# Changing a nanobody against a Sutterellaceae endonuclease

The target, an endonuclease from Sutterellaceae (possibly a single domain of it): MSIYLNIELPYPNRILFPNGRAHWRARAKSAKAYRAAGFFYTSQAIGRGPKPKIPEEGKVGVRLTFYPPDHRSRDEDNQLAAMKSALDGVADALGINDKKFHILEPIFKEEVVKGGKVVVTLDFLPRTSKKAA

The starting nanobody, numbered sequentially rather than by an antibody scheme: QVQLVESGGGLVQAGGSLRLSCAASGYNLDDYDVGWFRQAPGKEREGVAAMLPAIPEPLYADSVKGRFTISRDKGKNTVYLQMDSLKPEDTATYYCAALDDSDGSSGFAHWGQGTQVTVSS

All structures and binding changes here are computed from modelled interfaces, not measured.

## Design 1: P53R, D100G, D101P and G107A

In the starting binder, the first reference, P53 in CDR2 grazes target K29. In CDR3, D100 has no steady contact, D101 forms a salt bridge with target K32, and the G107 backbone hydrogen-bonds to target D92.

With all four changed, the design ranks better and becomes the reference. R53 rests against target K29, and the salt bridge gives way to backbone hydrogen bonds from binder G100 and D103 to target K32. A107 keeps its bond and adds packing against target F39 and D92. Any of these could contribute.

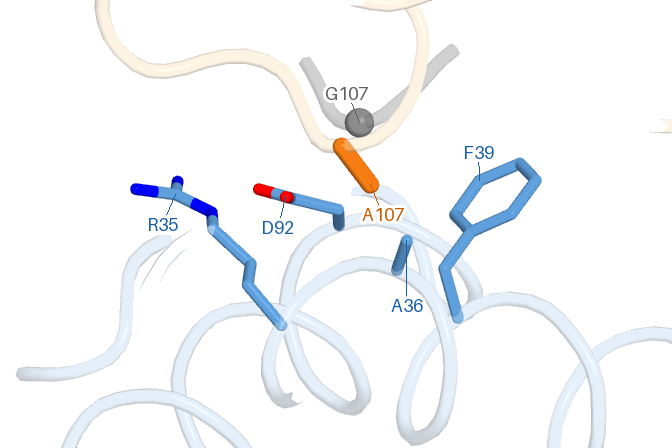
G107A beside target R35, A36, F39 and D92, with the old side chain gray, the new one orange and target residues blue. Here and below, any dashes link polar atoms that lie close in one sampled model; a bond that most other predictions lack is treated as absent in the text.

## Design 2: D33W

Binder D33, in CDR1, only brushes target K32 and A33. Tryptophan here underperforms in silico, so the reference stays.

W33 reaches target K29, K32 and A33, but binder L52 loses target A33, and binder R53 and A54 lose target K29. The large ring seems to win its contacts at CDR2's expense.

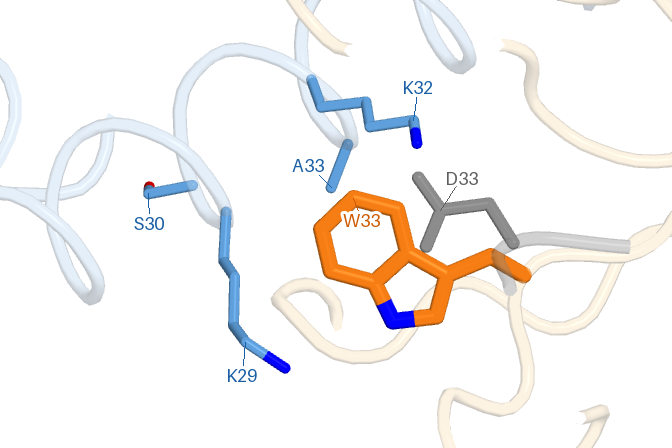
D33W with target K29, S30, K32 and A33.

## Design 3: L99R

Binder L99, in CDR3, lies against target K32. Predicted binding is far weaker with arginine, and leucine is retained.

R99 still meets target K32, but binder G100 loses its hydrogen bond to that lysine, and binder A54 and I55 lose target K29 and A33. A long, positive side chain beside a lysine may unsettle both loops.

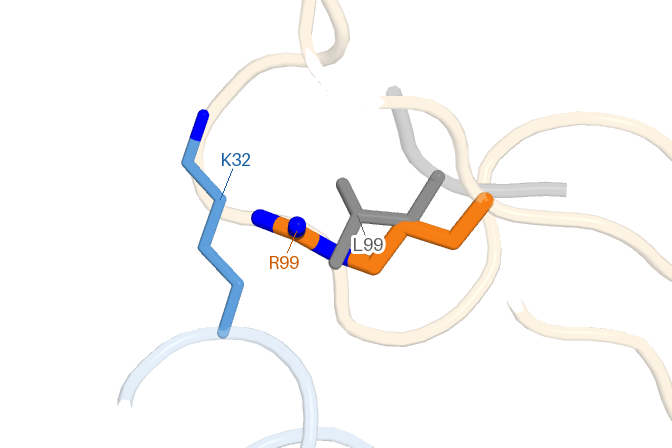
L99R next to target K32.

## Design 4: L52F

In CDR2, binder L52 covers target A33, A36 and A37, a patch of alanines on a helix. Phenylalanine ranks far worse and is dropped.

The complex cannot be modelled reliably, so there are no new contacts to read. A rigid ring may be too large for the space leucine fills.

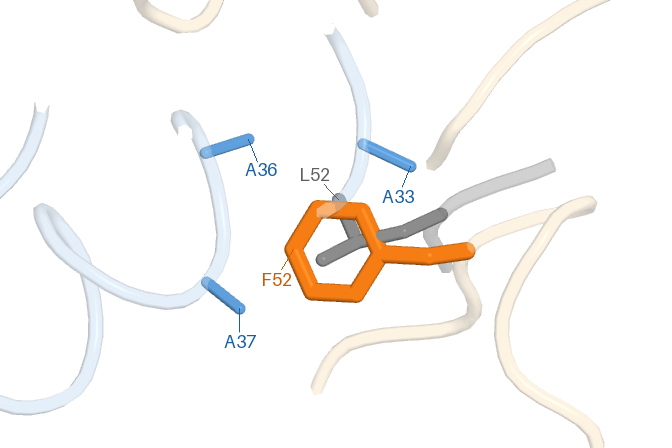
L52F with target A33, A36 and A37.

## Design 5: I55F

Binder I55, also in CDR2, touches only target A33. The change is predicted to improve binding and enters the reference.

F55 keeps target A33 and extends to P10, Y34 and A37. Proline and tyrosine rings are good partners for an aromatic side chain, and the broader nonpolar contact probably explains the gain.

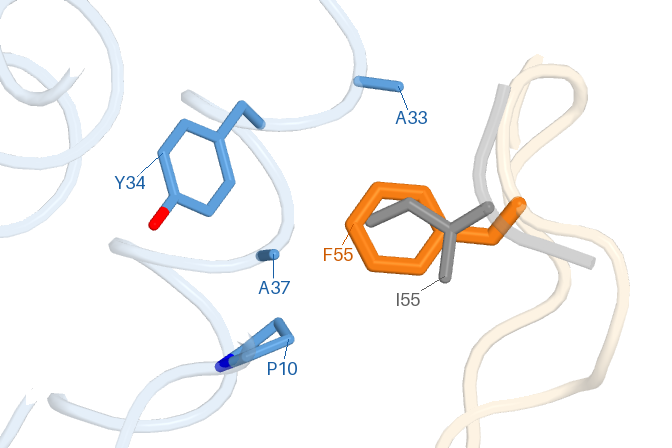
I55F among target P10, A33, Y34 and A37.

## Design 6: G104Y

In the reference, binder G104 in CDR3 makes no lasting contact with the target. The tyrosine version outperforms it in silico and is carried forward.

Y104 hydrogen-bonds to target R35 through the backbone, and binder A107 now also leans on R35. The ring has no evident partner, so the benefit may come from restraining a flexible loop.

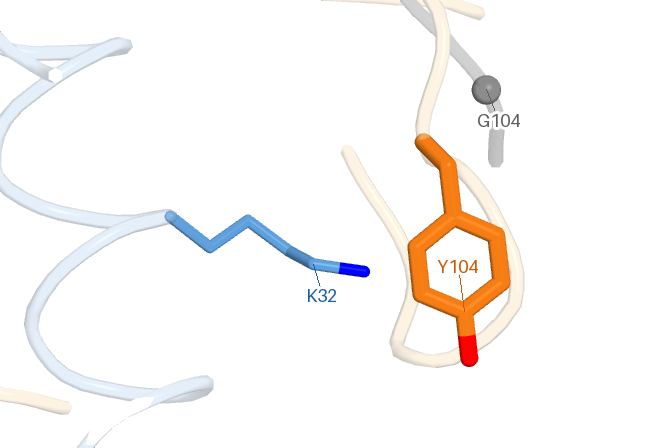
G104Y with target K32.

## Design 7: D33L and A50V

Binder D33 skims target K32 and A33, while binder A50 in CDR2 sits against target F40. The pair ranks worse, and neither change is kept.

L33 makes fuller contact with target K32 and A33, and V50 still meets target F40. Elsewhere, binder E44, R53 and F55 lose target I46, K29 and Y34, respectively. One or both changes may shift how the binder sits.

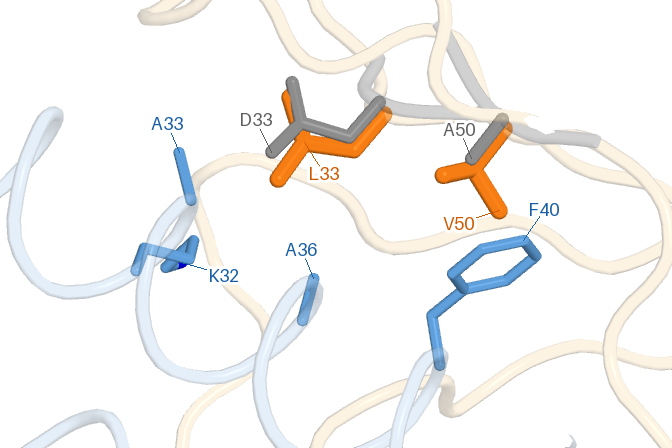
D33L and A50V with target K32, A33, A36 and F40.

## Design 8: L59K and S102A

Binder L59 in CDR2 spans target A37, F40 and Y41, and binder S102 in CDR3 lightly touches target K32. Together the changes are predicted to impair binding greatly, so the reference stands.

K59 retains only target Y41. Binder L52 and F55 both lose target A33, and F55 also loses target A37. Since A102 behaves much like the serine, the charge on a nonpolar patch is the likelier cause, though it is not tested alone.

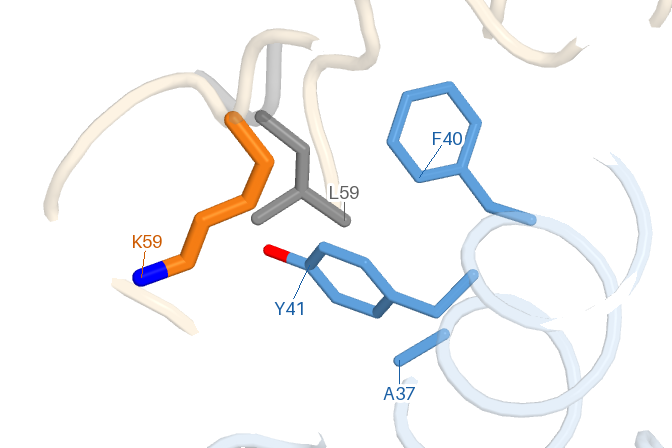
L59K with target A37, F40 and Y41.

## Design 9: G100D

Binder G100 hydrogen-bonds to target K32 through its backbone, and this change restores the starting aspartate. Predicted binding is weaker, so glycine stays.

D100 keeps the backbone bond but forms no salt bridge, and binder A107 loses its packing against target D92. Glycine may permit a loop shape that aspartate disfavors.

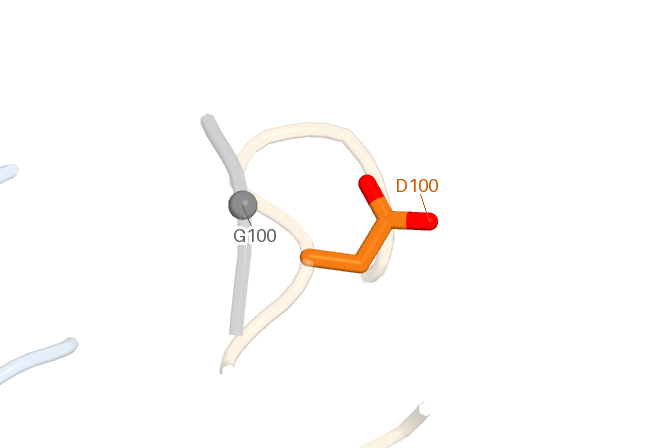
G100D, with no target residue near enough to be drawn.

## Design 10: A50I and F55K

Binder A50 contacts target F40, and binder F55 lies across target P10, A33, Y34 and A37. This combination ranks far worse and is set aside.

I50 adds target A36, which binder L52 loses, while K55 only grazes target P10. The backbone bonds from binder D62 to target Q44 and from binder Y104 to target R35 also disappear. Losing the ring probably matters, but crowding by isoleucine may contribute.

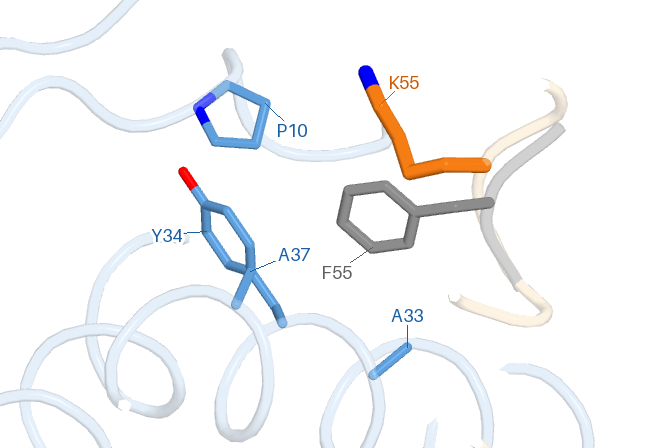
F55K with target P10, A33, Y34 and A37.

## Design 11: A50V, L52V, R53W and L99D

Binder A50 meets target F40, and binder L52 covers target A33, A36 and A37. Binder R53 lies against the like-charged target K29, and binder L99 against target K32. The design underperforms in silico, leaving the reference unchanged.

V50 and W53 keep their partners, and D99 gains a salt bridge with target K32. However, the shorter V52 misses target A37, and binder A107 no longer packs against target D92. Better charge pairing apparently fails to offset the costs, which cannot be assigned to one change.

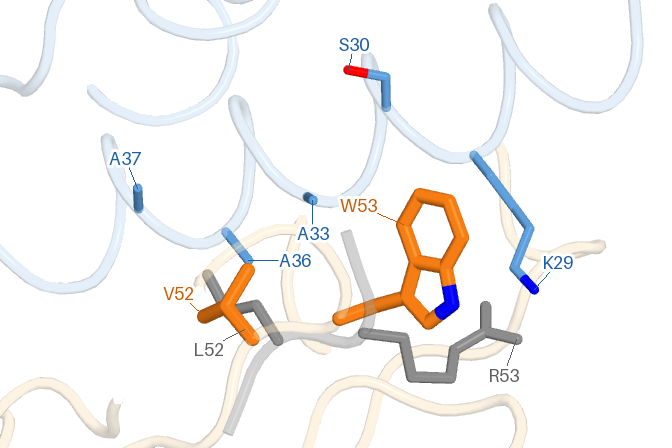
L52V and R53W with target K29, S30, A33, A36 and A37.

## Design 12: L59Y and A107N

Binder L59 rests on target A37, F40 and Y41. Binder A107 nestles against target R35, F39 and D92, with a backbone bond to D92. Predicted binding is far weaker after these changes, and both are discarded.

No dependable binding arrangement emerges. Each change enlarges a residue that already contacts the target closely, so either might overfill its site.

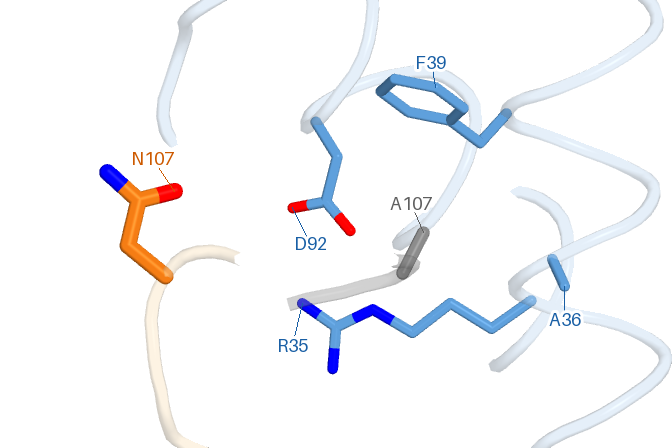
A107N laid onto the earlier design's pose, with target R35, A36, F39 and D92.

## Design 13: A107V

Here binder A107, with its contacts to target R35, F39 and D92, changes alone. Valine ranks far worse, and alanine remains.

V107 touches target A36, F39 and D92 but loses both R35 and the backbone bond. Binder Y104 also loses its bond to target R35, and binder W111 comes away from target F39. Even a modest branched side chain seems to pry CDR3 out of place.

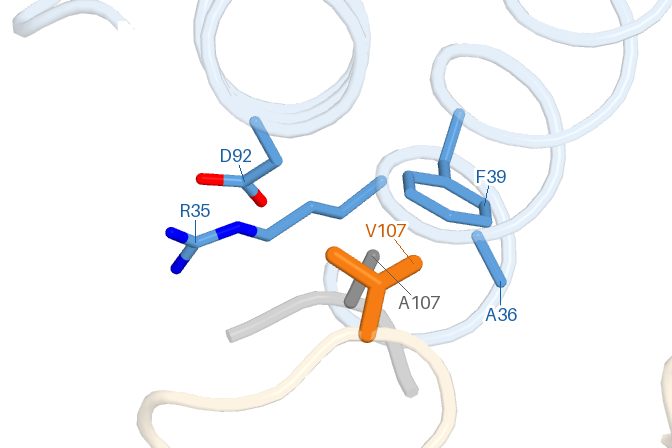
A107V with target R35, A36, F39 and D92.

## Design 14: L52H

Histidine replaces binder L52 over target A33, A36 and A37. The change is predicted to impair binding severely and is not adopted.

As with phenylalanine, the modelled placement is too uncertain to interpret. The two results suggest that this spot suits a ring poorly, whether polar or nonpolar.

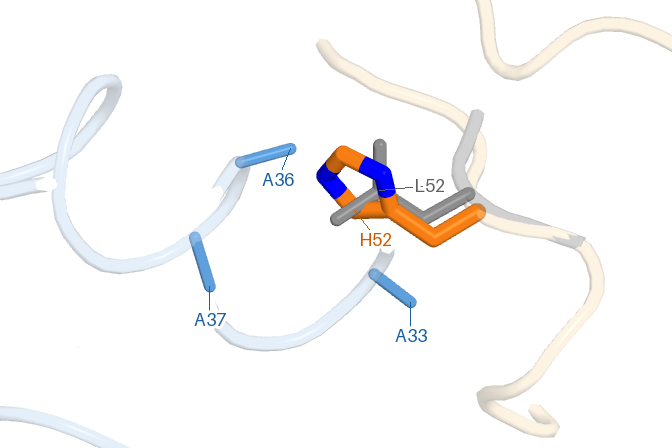
L52H with target A33, A36 and A37.

## Design 15: F108L

Binder F108, in CDR3, presses against target A36 and F39. Leucine underperforms by a wide margin in silico, so phenylalanine stays.

The complex has no trustworthy predicted arrangement. Leucine is hydrophobic too, which suggests that the ring's size and flat shape matter, either against target F39 or in supporting the loop.

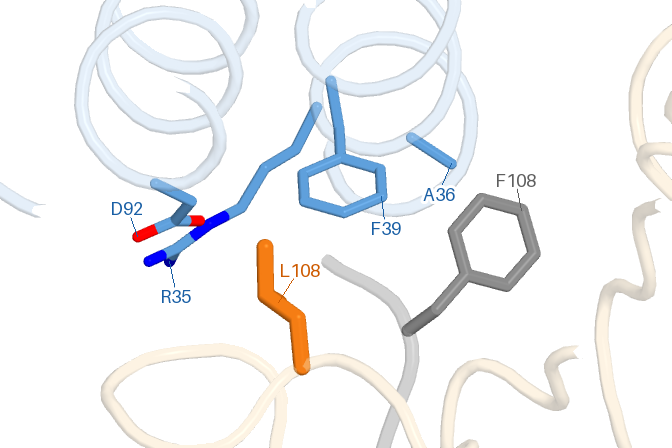
F108L with target R35, A36, F39 and D92.

## Design 16: L99T and P101D

Binder L99 lies against target K32, and in the reference the backbone of binder P101 hydrogen-bonds to the same lysine. Predicted binding is stronger with both changes, and they join the reference.

T99 keeps the contact, while D101, the starting residue, only brushes target K32. Binder S105 gains a backbone bond to target R35, but binder D103 and Y104 lose theirs to the target, and binder A107 loses its packing against target D92. These contacts do not explain the gain, and neither change can be credited alone.

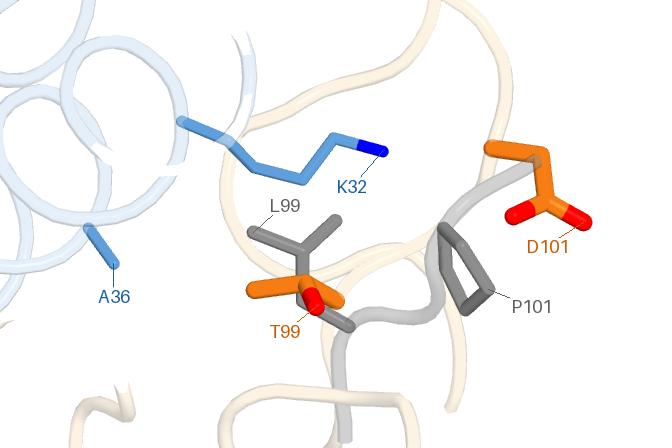
L99T and P101D with target K32 and A36.

## Design 17: L59T, G100V, S105D and S106G

Binder L59 covers target A37, F40 and Y41. The backbones of binder G100 and S105 bond to target K32 and R35, respectively, and binder S106 skims target R35, F39 and D92. The design ranks worse and is not carried forward.

T59 hydrogen-bonds to target Y41 but gives up A37. V100 and D105 lose the backbone bonds, and G106 remains peripheral. Several contacts shift elsewhere, including the loss of binder G47's bond to target S43. The lost bonds and packing plausibly outweigh the gains.

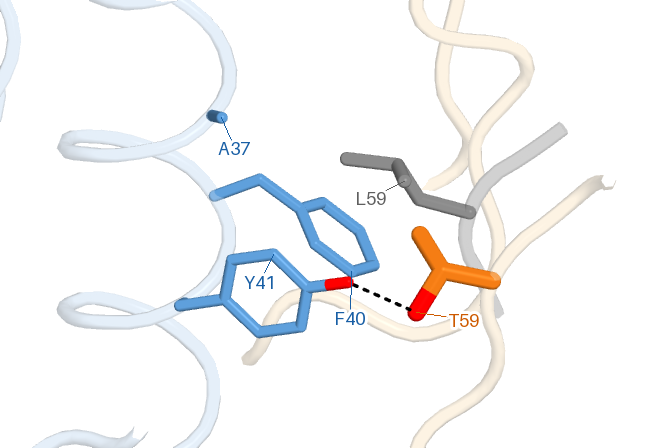
L59T with target A37, F40 and Y41.

## Design 18: F55L

Binder F55 stretches across target P10, A33, Y34 and A37. Leucine is predicted to impair binding, so the reference holds.

L55 makes no steady target contact. Together with the isoleucine result, this suggests that hydrophobicity alone is not enough and that the ring's reach matters.

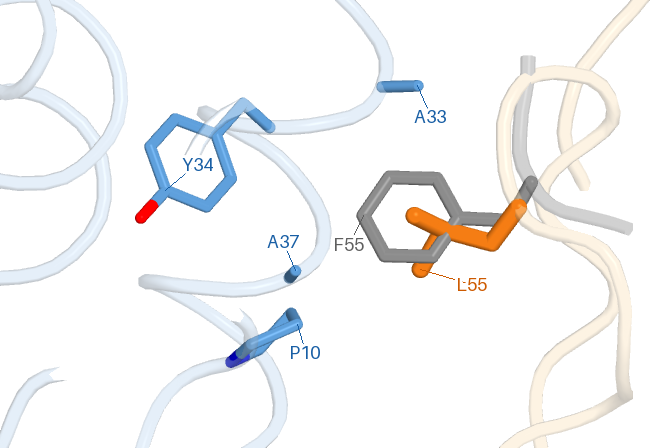
F55L with target P10, A33, Y34 and A37.

## The best design overall

Design 16 ranks far better than the start, and its interface is predicted with confidence. It carries P53R, I55F, L99T, D100G, G104Y and G107A, with position 101 back to aspartate.

Its sequence is: QVQLVESGGGLVQAGGSLRLSCAASGYNLDDYDVGWFRQAPGKEREGVAAMLRAFPEPLYADSVKGRFTISRDKGKNTVYLQMDSLKPEDTATYYCAATGDSDYSSAFAHWGQGTQVTVSS

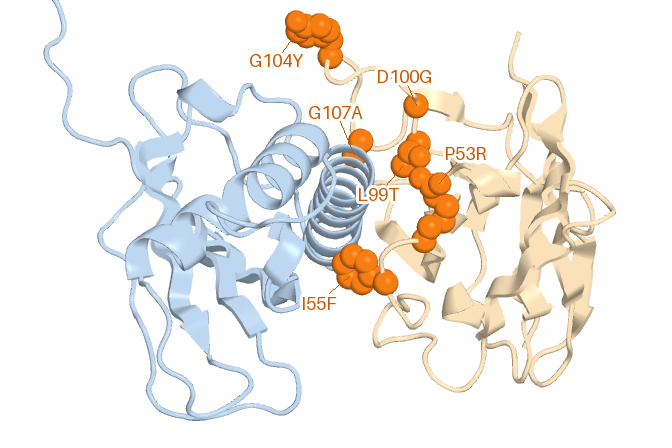
The final complex, with the target pale blue, the binder pale orange and side chains that differ from the start as orange spheres.

## What this target wants from a binder

The predictions favor closely fitted nonpolar side chains along the target's helical face from A33 to Y41. That means binder L52 on the alanine patch, an aromatic F55 reaching target P10 and Y34, and F108 against target A36 and F39. Binder A50 and L59 both contact target F40, and every design replacing either ranks worse, though always alongside other changes.

In CDR3, the predictions favor backbone hydrogen bonds to target K32, R35 and D92, with glycine at binder position 100 and a residue as small as alanine at 107. Tyrosine is preferred to glycine at 104, perhaps indirectly, and threonine at 99 is supported only together with D101. The binder's framework completes the modelled interface: F37 and W111 meet target F39, E44 meets target I46 and K51, and D62 pairs with target Q44 and R48. These framework positions are never varied.

The predictions disfavor rings at binder position 52, tryptophan at 33, arginine at 99, valine at 107 and leucine at 55 or 108. Lysine at 55 or 59 also looks unsuitable, although neither is tested alone.